The target is an SDR family oxidoreductase from Streptomyces.

Target sequence: MSEQRVVLVTGGGTGIGAATARVLRTAGHQVVISGRRPEPLRRVAEETGALAHPSDVADPEAVRELVEATATAYGRLDGVVLNAGIGRGGAVGDTTAEDWEELIRTNLTGPFLLLRAAGGQQMRQR

Starting nanobody (VHH), numbered sequentially along the chain: QVQLVETGGGLVQPGGSLRLSCTASGFTFSSKDMTWYRQAPGKQRELVAVILAIDNQGNYTDSVRGRFTISRDNTKNMVYLQMNSLKPEDTAVYYCNVFGPFSWGQGTQVTVSS

Predicted complex (target, then binder):
Amino acid sequence: MSEQRVVLVTGGGTGIGAATARVLRTAGHQVVISGRRPEPLRRVAEETGALAHPSDVADPEAVRELVEATATAYGRLDGVVLNAGIGRGGAVGDTTAEDWEELIRTNLTGPFLLLRAAGGQQMRQR
Amino acid sequence: QVQLVETGGGLVQPGGSLRLSCTASGFTFSSKDMTWYRQAPGKQRELVAVILAIDNQGNYTDSVRGRFTISRDNTKNMVYLQMNSLKPEDTAVYYCNVFGPFSWGQGTQVTVSS
């Protein structure tokens, strides 16, 4: 209880992200959940008390706003759970350049942008 | 079924003050962090302030820090936003909220103009 942390969980509306948010909230931490689809986030927020902030983590402006909103809401950011991602299966020859770029944006660029923004916020907290 | 009713907006000159009120129902009010958002013409809604349920600590976006004060009354299920030293940039529809940007009241218009 006296060791409350502020944790941002990407992809927090479904699957492992939602389960992570539930565990963190049950442990007494403050949680912000993000994801592109508002309705799954709303359900998790109402269930757990986490604060939802719909966002596309592959968009640099959206990432900056997400980190700023977290800091505004709770005064700090202690950790990020980088859960958002997509997968595309199939033969290499059937994967378009657009499909590949989307995978890179979501699975690699987004996590980098979040780590950069979260690191900057944590430095300001010191 | 979350219900949020904002009041207290109006027309005010720069440097003036307004106090916004929000009546909330449909959830356990005293245990929930409450927020104010605002939406200026042509812009997206932005978070303005949060009041934490655990200790009533207020946190604010930089543009309003020192001028706005969020507070709450758990006996009346009300959240307040005291807005001092108002600027034309504060012109917006103001909304209170809980859980994030999913359930909105009608909001209350604040207009800061000479």

All structures and binding outcomes here are computed predictions, and none comes from an experiment.

The first variant makes L52D and G100E in the starting nanobody, and predicted affinity falls sharply. In the parent, Leu52 of CDR2 rests against the target's Tyr74, while Gly100 of CDR3 grazes target Leu51 and Ala52. The variant has no reliable binding pose. Both mutations put a carboxylate beside largely nonpolar surface, where shedding water is costly, so either could be responsible.

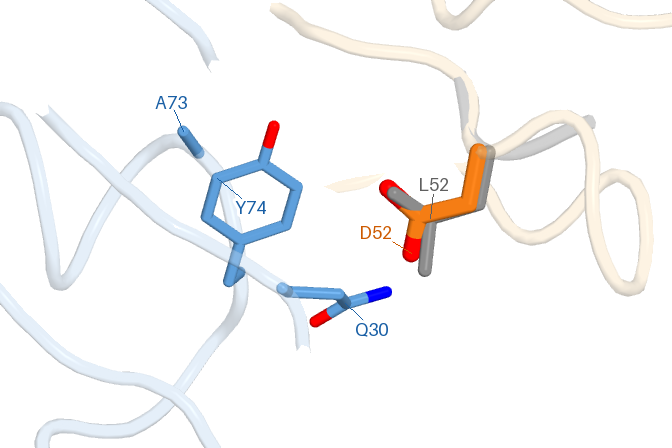
L52D overlaid on the parent's pose near target Gln30, Ala73 and Tyr74, with the old side chain gray, the new one orange and target residues blue. Throughout, dashed lines are the polar contacts of just the one model drawn; the text goes by what most predictions agree on, which may be fewer bonds.

With L52F and N56G, the predicted effect is strongly negative. The binder's Asn56 has no steady contact to lose, yet the variant cannot be placed with confidence. A phenyl ring may be too bulky for leucine's place beside target Tyr74, or glycine may loosen CDR2.

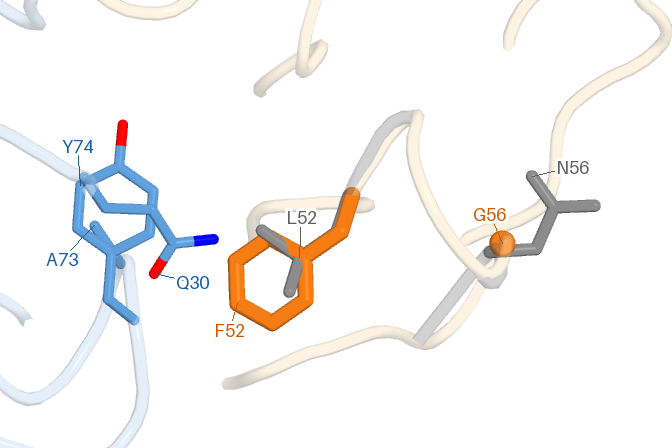
L52F and N56G overlaid on the parent's pose, with target Gln30, Ala73 and Tyr74.

Combining D33S and V50I makes predicted affinity fall. The parent's Asp33, in CDR1, hydrogen bonds to target Tyr74, and its Val50, in CDR2, lies against target Ala73. The new pose is uncertain, but serine may be too short to keep the bond, and isoleucine may crowd the alanine.

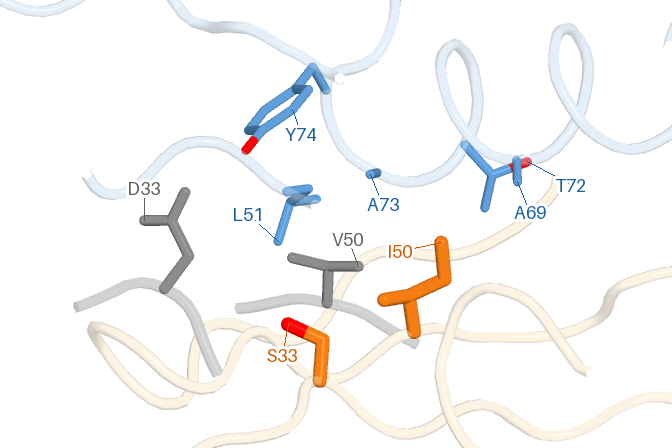
D33S and V50I, with target Leu51, Ala73 and Tyr74.

For D55N with F99Y, predicted affinity rises, and this variant becomes the parent. Binder position 55 has no steady contact in either form. In CDR3, Tyr99 does what phenylalanine did, lying against target Ala45 and Glu46 and making a backbone-to-backbone hydrogen bond with target Ala52. These unchanged contacts do not explain the gain.

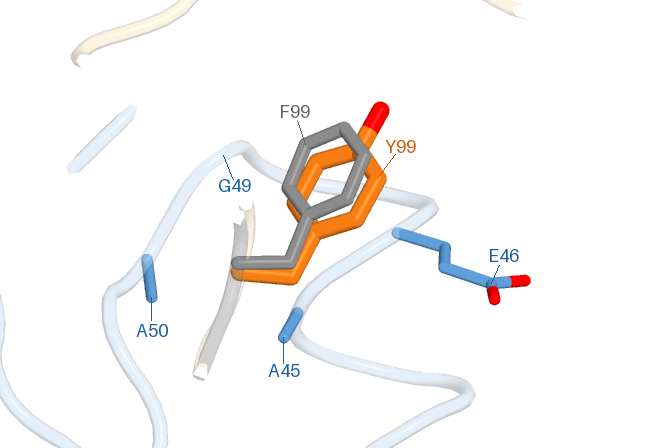
F99Y, with target Ala45, Glu46, Gly49 and Ala50.

N59R and P101N together have a large negative predicted effect. The parent's Asn59, in CDR2, hydrogen bonds to the backbone of target Ala73 and touches both that residue and Tyr74. Its Pro101, in CDR3, sits against target Pro54. No dependable pose remains, perhaps because arginine is too long for the site or because losing proline relaxes the loop.

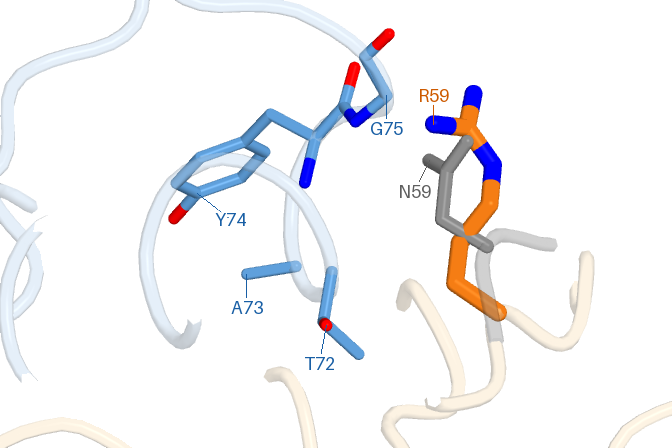
N59R, with target Thr72, Ala73, Tyr74 and Gly75.

When I54G is paired with Y99N, predicted affinity falls. Glycine gives up the faint contacts of the binder's Ile54 with target Gln4 and Gln30. Asn99 keeps tyrosine's partners, target Ala45 and Glu46, as well as the backbone bond, which needs no particular side chain. The loss may reflect a smaller covering surface at 99 or a more flexible CDR2.

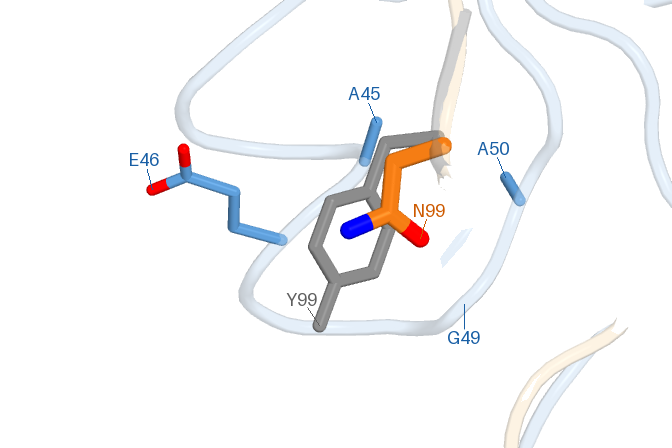
Y99N, with target Ala45, Glu46, Gly49 and Ala50.

With K32Y and L52Q, the predicted effect is positive, and both mutations are carried forward. In CDR1, Lys32 had no steady contact, whereas Tyr32 lies against target Glu46 and Gly49 and hydrogen bonds to the Glu46 backbone. The binder's Gln52 keeps leucine's contact with target Tyr74 and adds packing and a hydrogen bond with target Gln30. Glutamine is neutral and flexible, which may let it fit where aspartate and phenylalanine apparently did not. Together, the new contacts seem to outweigh the loss of the bond from binder Asn59 to the target's Ala73 backbone.

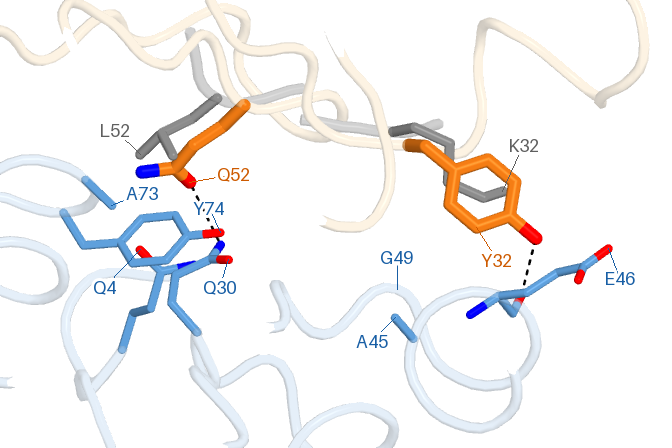
K32Y and L52Q, with target Gln30, Glu46, Gly49 and Tyr74.

Pairing N59R with F102L sends predicted affinity steeply down. The parent's Phe102, in CDR3, nestles among target Pro38, Leu41, Arg42, Ala52 and Pro54, a mostly nonpolar patch that leucine may fill less well. However, the variant has no trustworthy pose, and N59R has already appeared in a large loss, so the blame cannot be assigned.

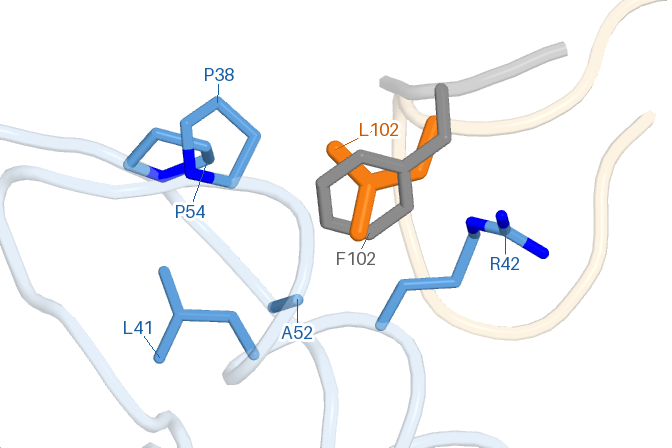
F102L, with target Pro38, Leu41, Arg42, Ala52 and Pro54.

Y32I and S103D have a negative predicted effect. The binder's Ile32 still touches target Gly49 but loses both the packing and the hydrogen bond with Glu46. In CDR3, Asp103 forms a salt bridge with target Arg42 where serine had no steady contact, but it also comes close to the negative charge of target Glu46. That repulsion, the missing tyrosine or both may outweigh the new bridge.

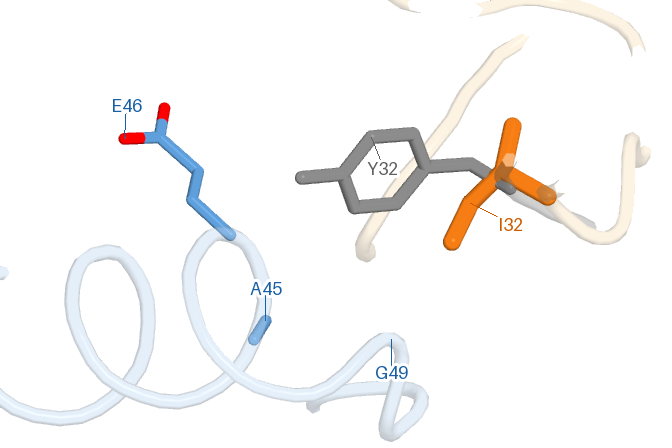
Y32I, with target Ala45, Glu46 and Gly49.

In the variant carrying Y99R and F102L, predicted affinity falls a long way. CDR3 loses both rings that lie along the target helix spanning Pro38 to Glu46, and no reliable pose emerges. Arginine might look like a partner for target Glu46, but any such attraction appears unable to make up for the changes.

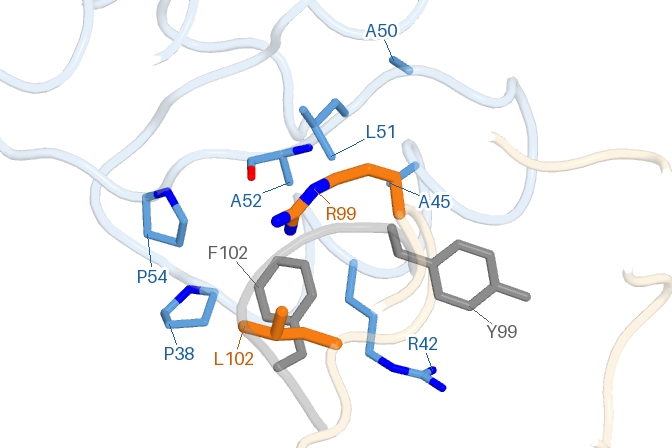
Y99R and F102L overlaid on the parent's pose, with target Pro38, Arg42, Ala45 and Ala52.

The predicted effect of Y32L with N59S is strongly negative. The binder's Leu32 only brushes target Gly49 and no longer engages Glu46. Its Ser59 skims target Thr72 through Gly75, where asparagine sat firmly against Ala73 and Tyr74. Smaller side chains probably loosen two separate parts of the interface at once.

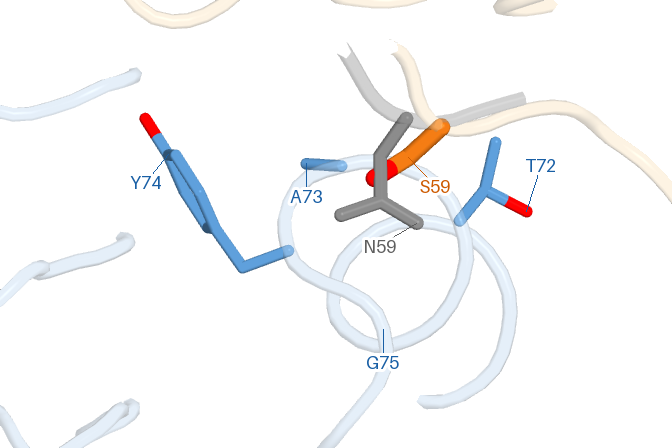
N59S, with target Thr72, Ala73, Tyr74 and Gly75.

When I54S is paired with Q57K, predicted affinity rises, making this the new parent. Both positions are in CDR2. Ile54 had no steady contact in the preceding parent and Ser54 only just reaches target Gln30, while binder position 57 has no steady partner before or after. The contacts say little about the gain, although an exposed site may suit serine better than isoleucine.

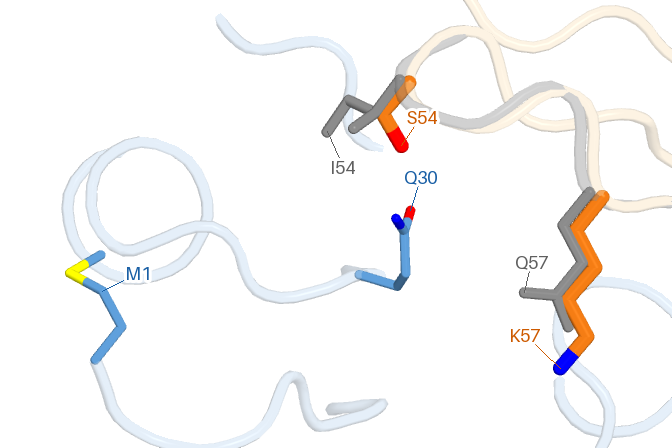
I54S and Q57K, with target Met1 and Gln30.

Y32Q and D33Y bring a large fall in predicted affinity. These CDR1 neighbors supply the parent's hydrogen bonds to the target's Glu46 backbone and to its Tyr74. With the pose uncertain, one can only suggest that glutamine lacks the ring's packing surface and that tyrosine is too large for aspartate's place.

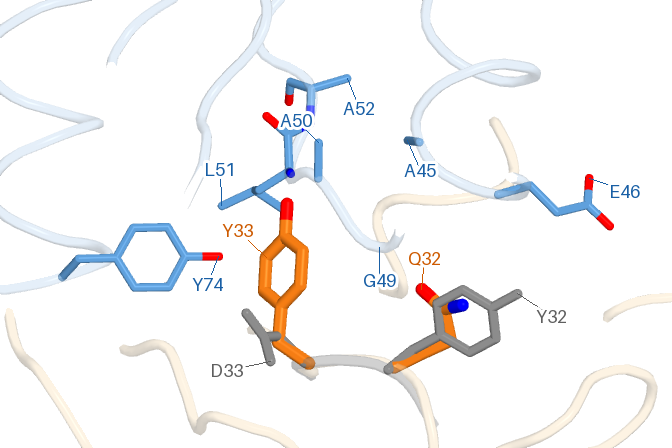
Y32Q and D33Y overlaid on the parent's pose, with target Glu46, Gly49 and Tyr74.

For Y32L with T35Y, the predicted effect is heavily negative. The binder's Leu32 again retains only a glancing contact with target Gly49. Also in CDR1, Tyr35 keeps threonine's contact with target Leu51 and adds a hydrogen bond to target Tyr74. Either that bond is too little to replace Tyr32, or the larger ring at 35 may carry a cost of its own.

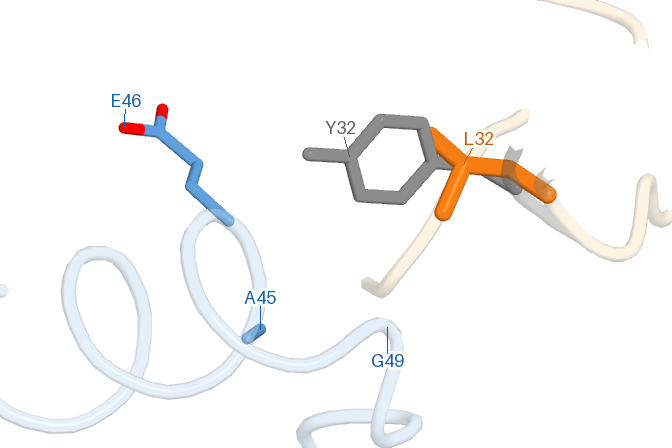
Y32L, with target Ala45, Glu46 and Gly49.

Introducing V50R and F102R makes predicted affinity fall sharply. The parent's Val50 meets target Ala73, and its Phe102 covers the patch around target Leu41. The variant cannot be confidently placed, plausibly because long, charged side chains now face both nonpolar sites, one of them beside the target's own Arg42.

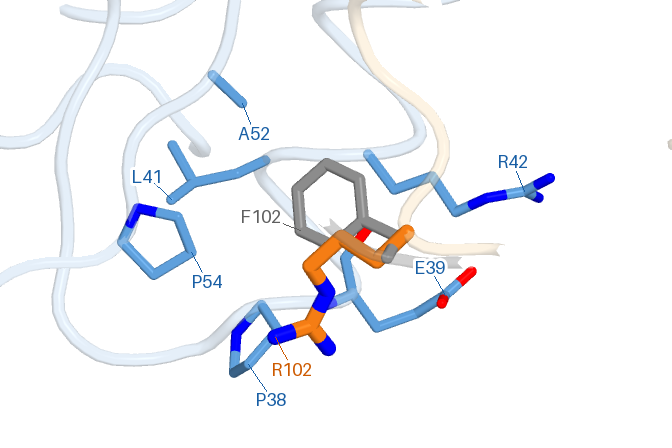
F102R overlaid on the parent's pose, with target Pro38, Leu41, Arg42 and Pro54.

With Y99K and F102S, the predicted effect is large and negative. No convincing pose is found. Serine is probably far too small to span target Pro38, Leu41 and Pro54 as phenylalanine does, and lysine offers no flat face to target Ala45 and Glu46.

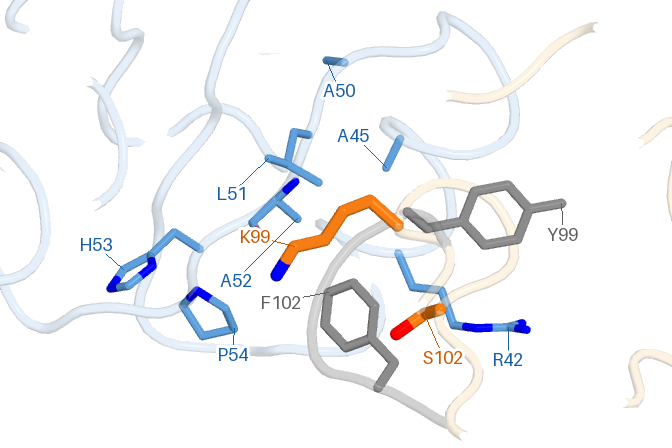
Y99K and F102S overlaid on the parent's pose, with target Arg42, Ala45, Ala52 and Pro54.

Under Y32R and N59I, predicted affinity drops steeply. The pose is unreliable here too. Arginine may not reproduce tyrosine's fit against target Glu46 and Gly49, and branched isoleucine may sit poorly where asparagine meets target Ala73 and Tyr74.

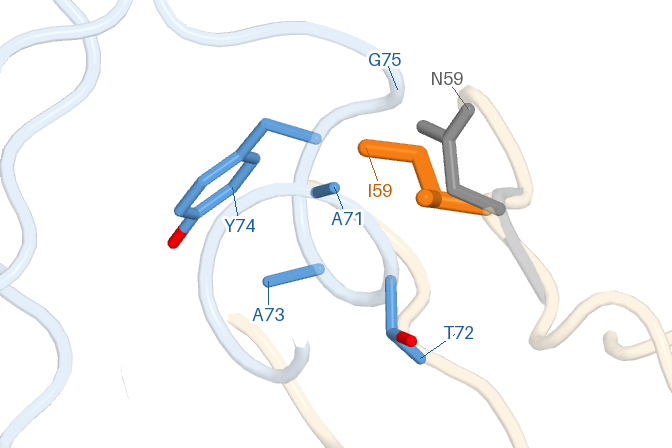
N59I overlaid on the parent's pose, with target Thr72, Ala73 and Tyr74.

The best design overall carries K32Y, L52Q, I54S, D55N, Q57K and F99Y. Its predicted affinity is far above that of the start, and its interface is modelled with confidence.

Final sequence: QVQLVETGGGLVQPGGSLRLSCTASGFTFSSYDMTWYRQAPGKQRELVAVIQASNNKGNYTDSVRGRFTISRDNTKNMVYLQMNSLKPEDTAVYYCNVYGPFSWGQGTQVTVSS

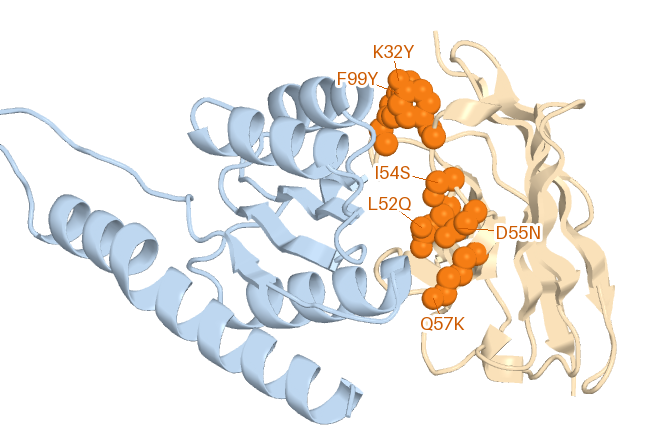
The final complex, with the target pale blue, the binder pale orange and side chains that differ from the start as orange spheres.

Against this target, the predictions favor aromatic side chains along the helix spanning Pro38 to Glu46. The binder's Phe102 covers the patch around target Leu41, its Tyr99 meets target Ala45 and Glu46 while bonding to the Ala52 backbone, and its Tyr32 bonds to the target's Glu46 backbone. Nearby, binder Pro101 and Thr35 rest on target Pro54 and Leu51, respectively.

Around target Ala73 and Tyr74, the favored residues are of modest size: nonpolar Val50 and framework Leu47 for packing, Asn59 for a close fit, Asp33 for its bond to target Tyr74, and neutral Gln52 to reach target Gln30. Peripheral binder positions 54, 55 and 57 accept polar replacements.

The predictions disfavor variants that remove the rings at binder positions 32, 99 or 102, replace Asp33 or Asn59, or put charge against nonpolar surface. An added salt bridge or hydrogen bond elsewhere does not rescue the variants that lose Tyr32. Because every variant changes two residues, these preferences for individual positions remain inferences.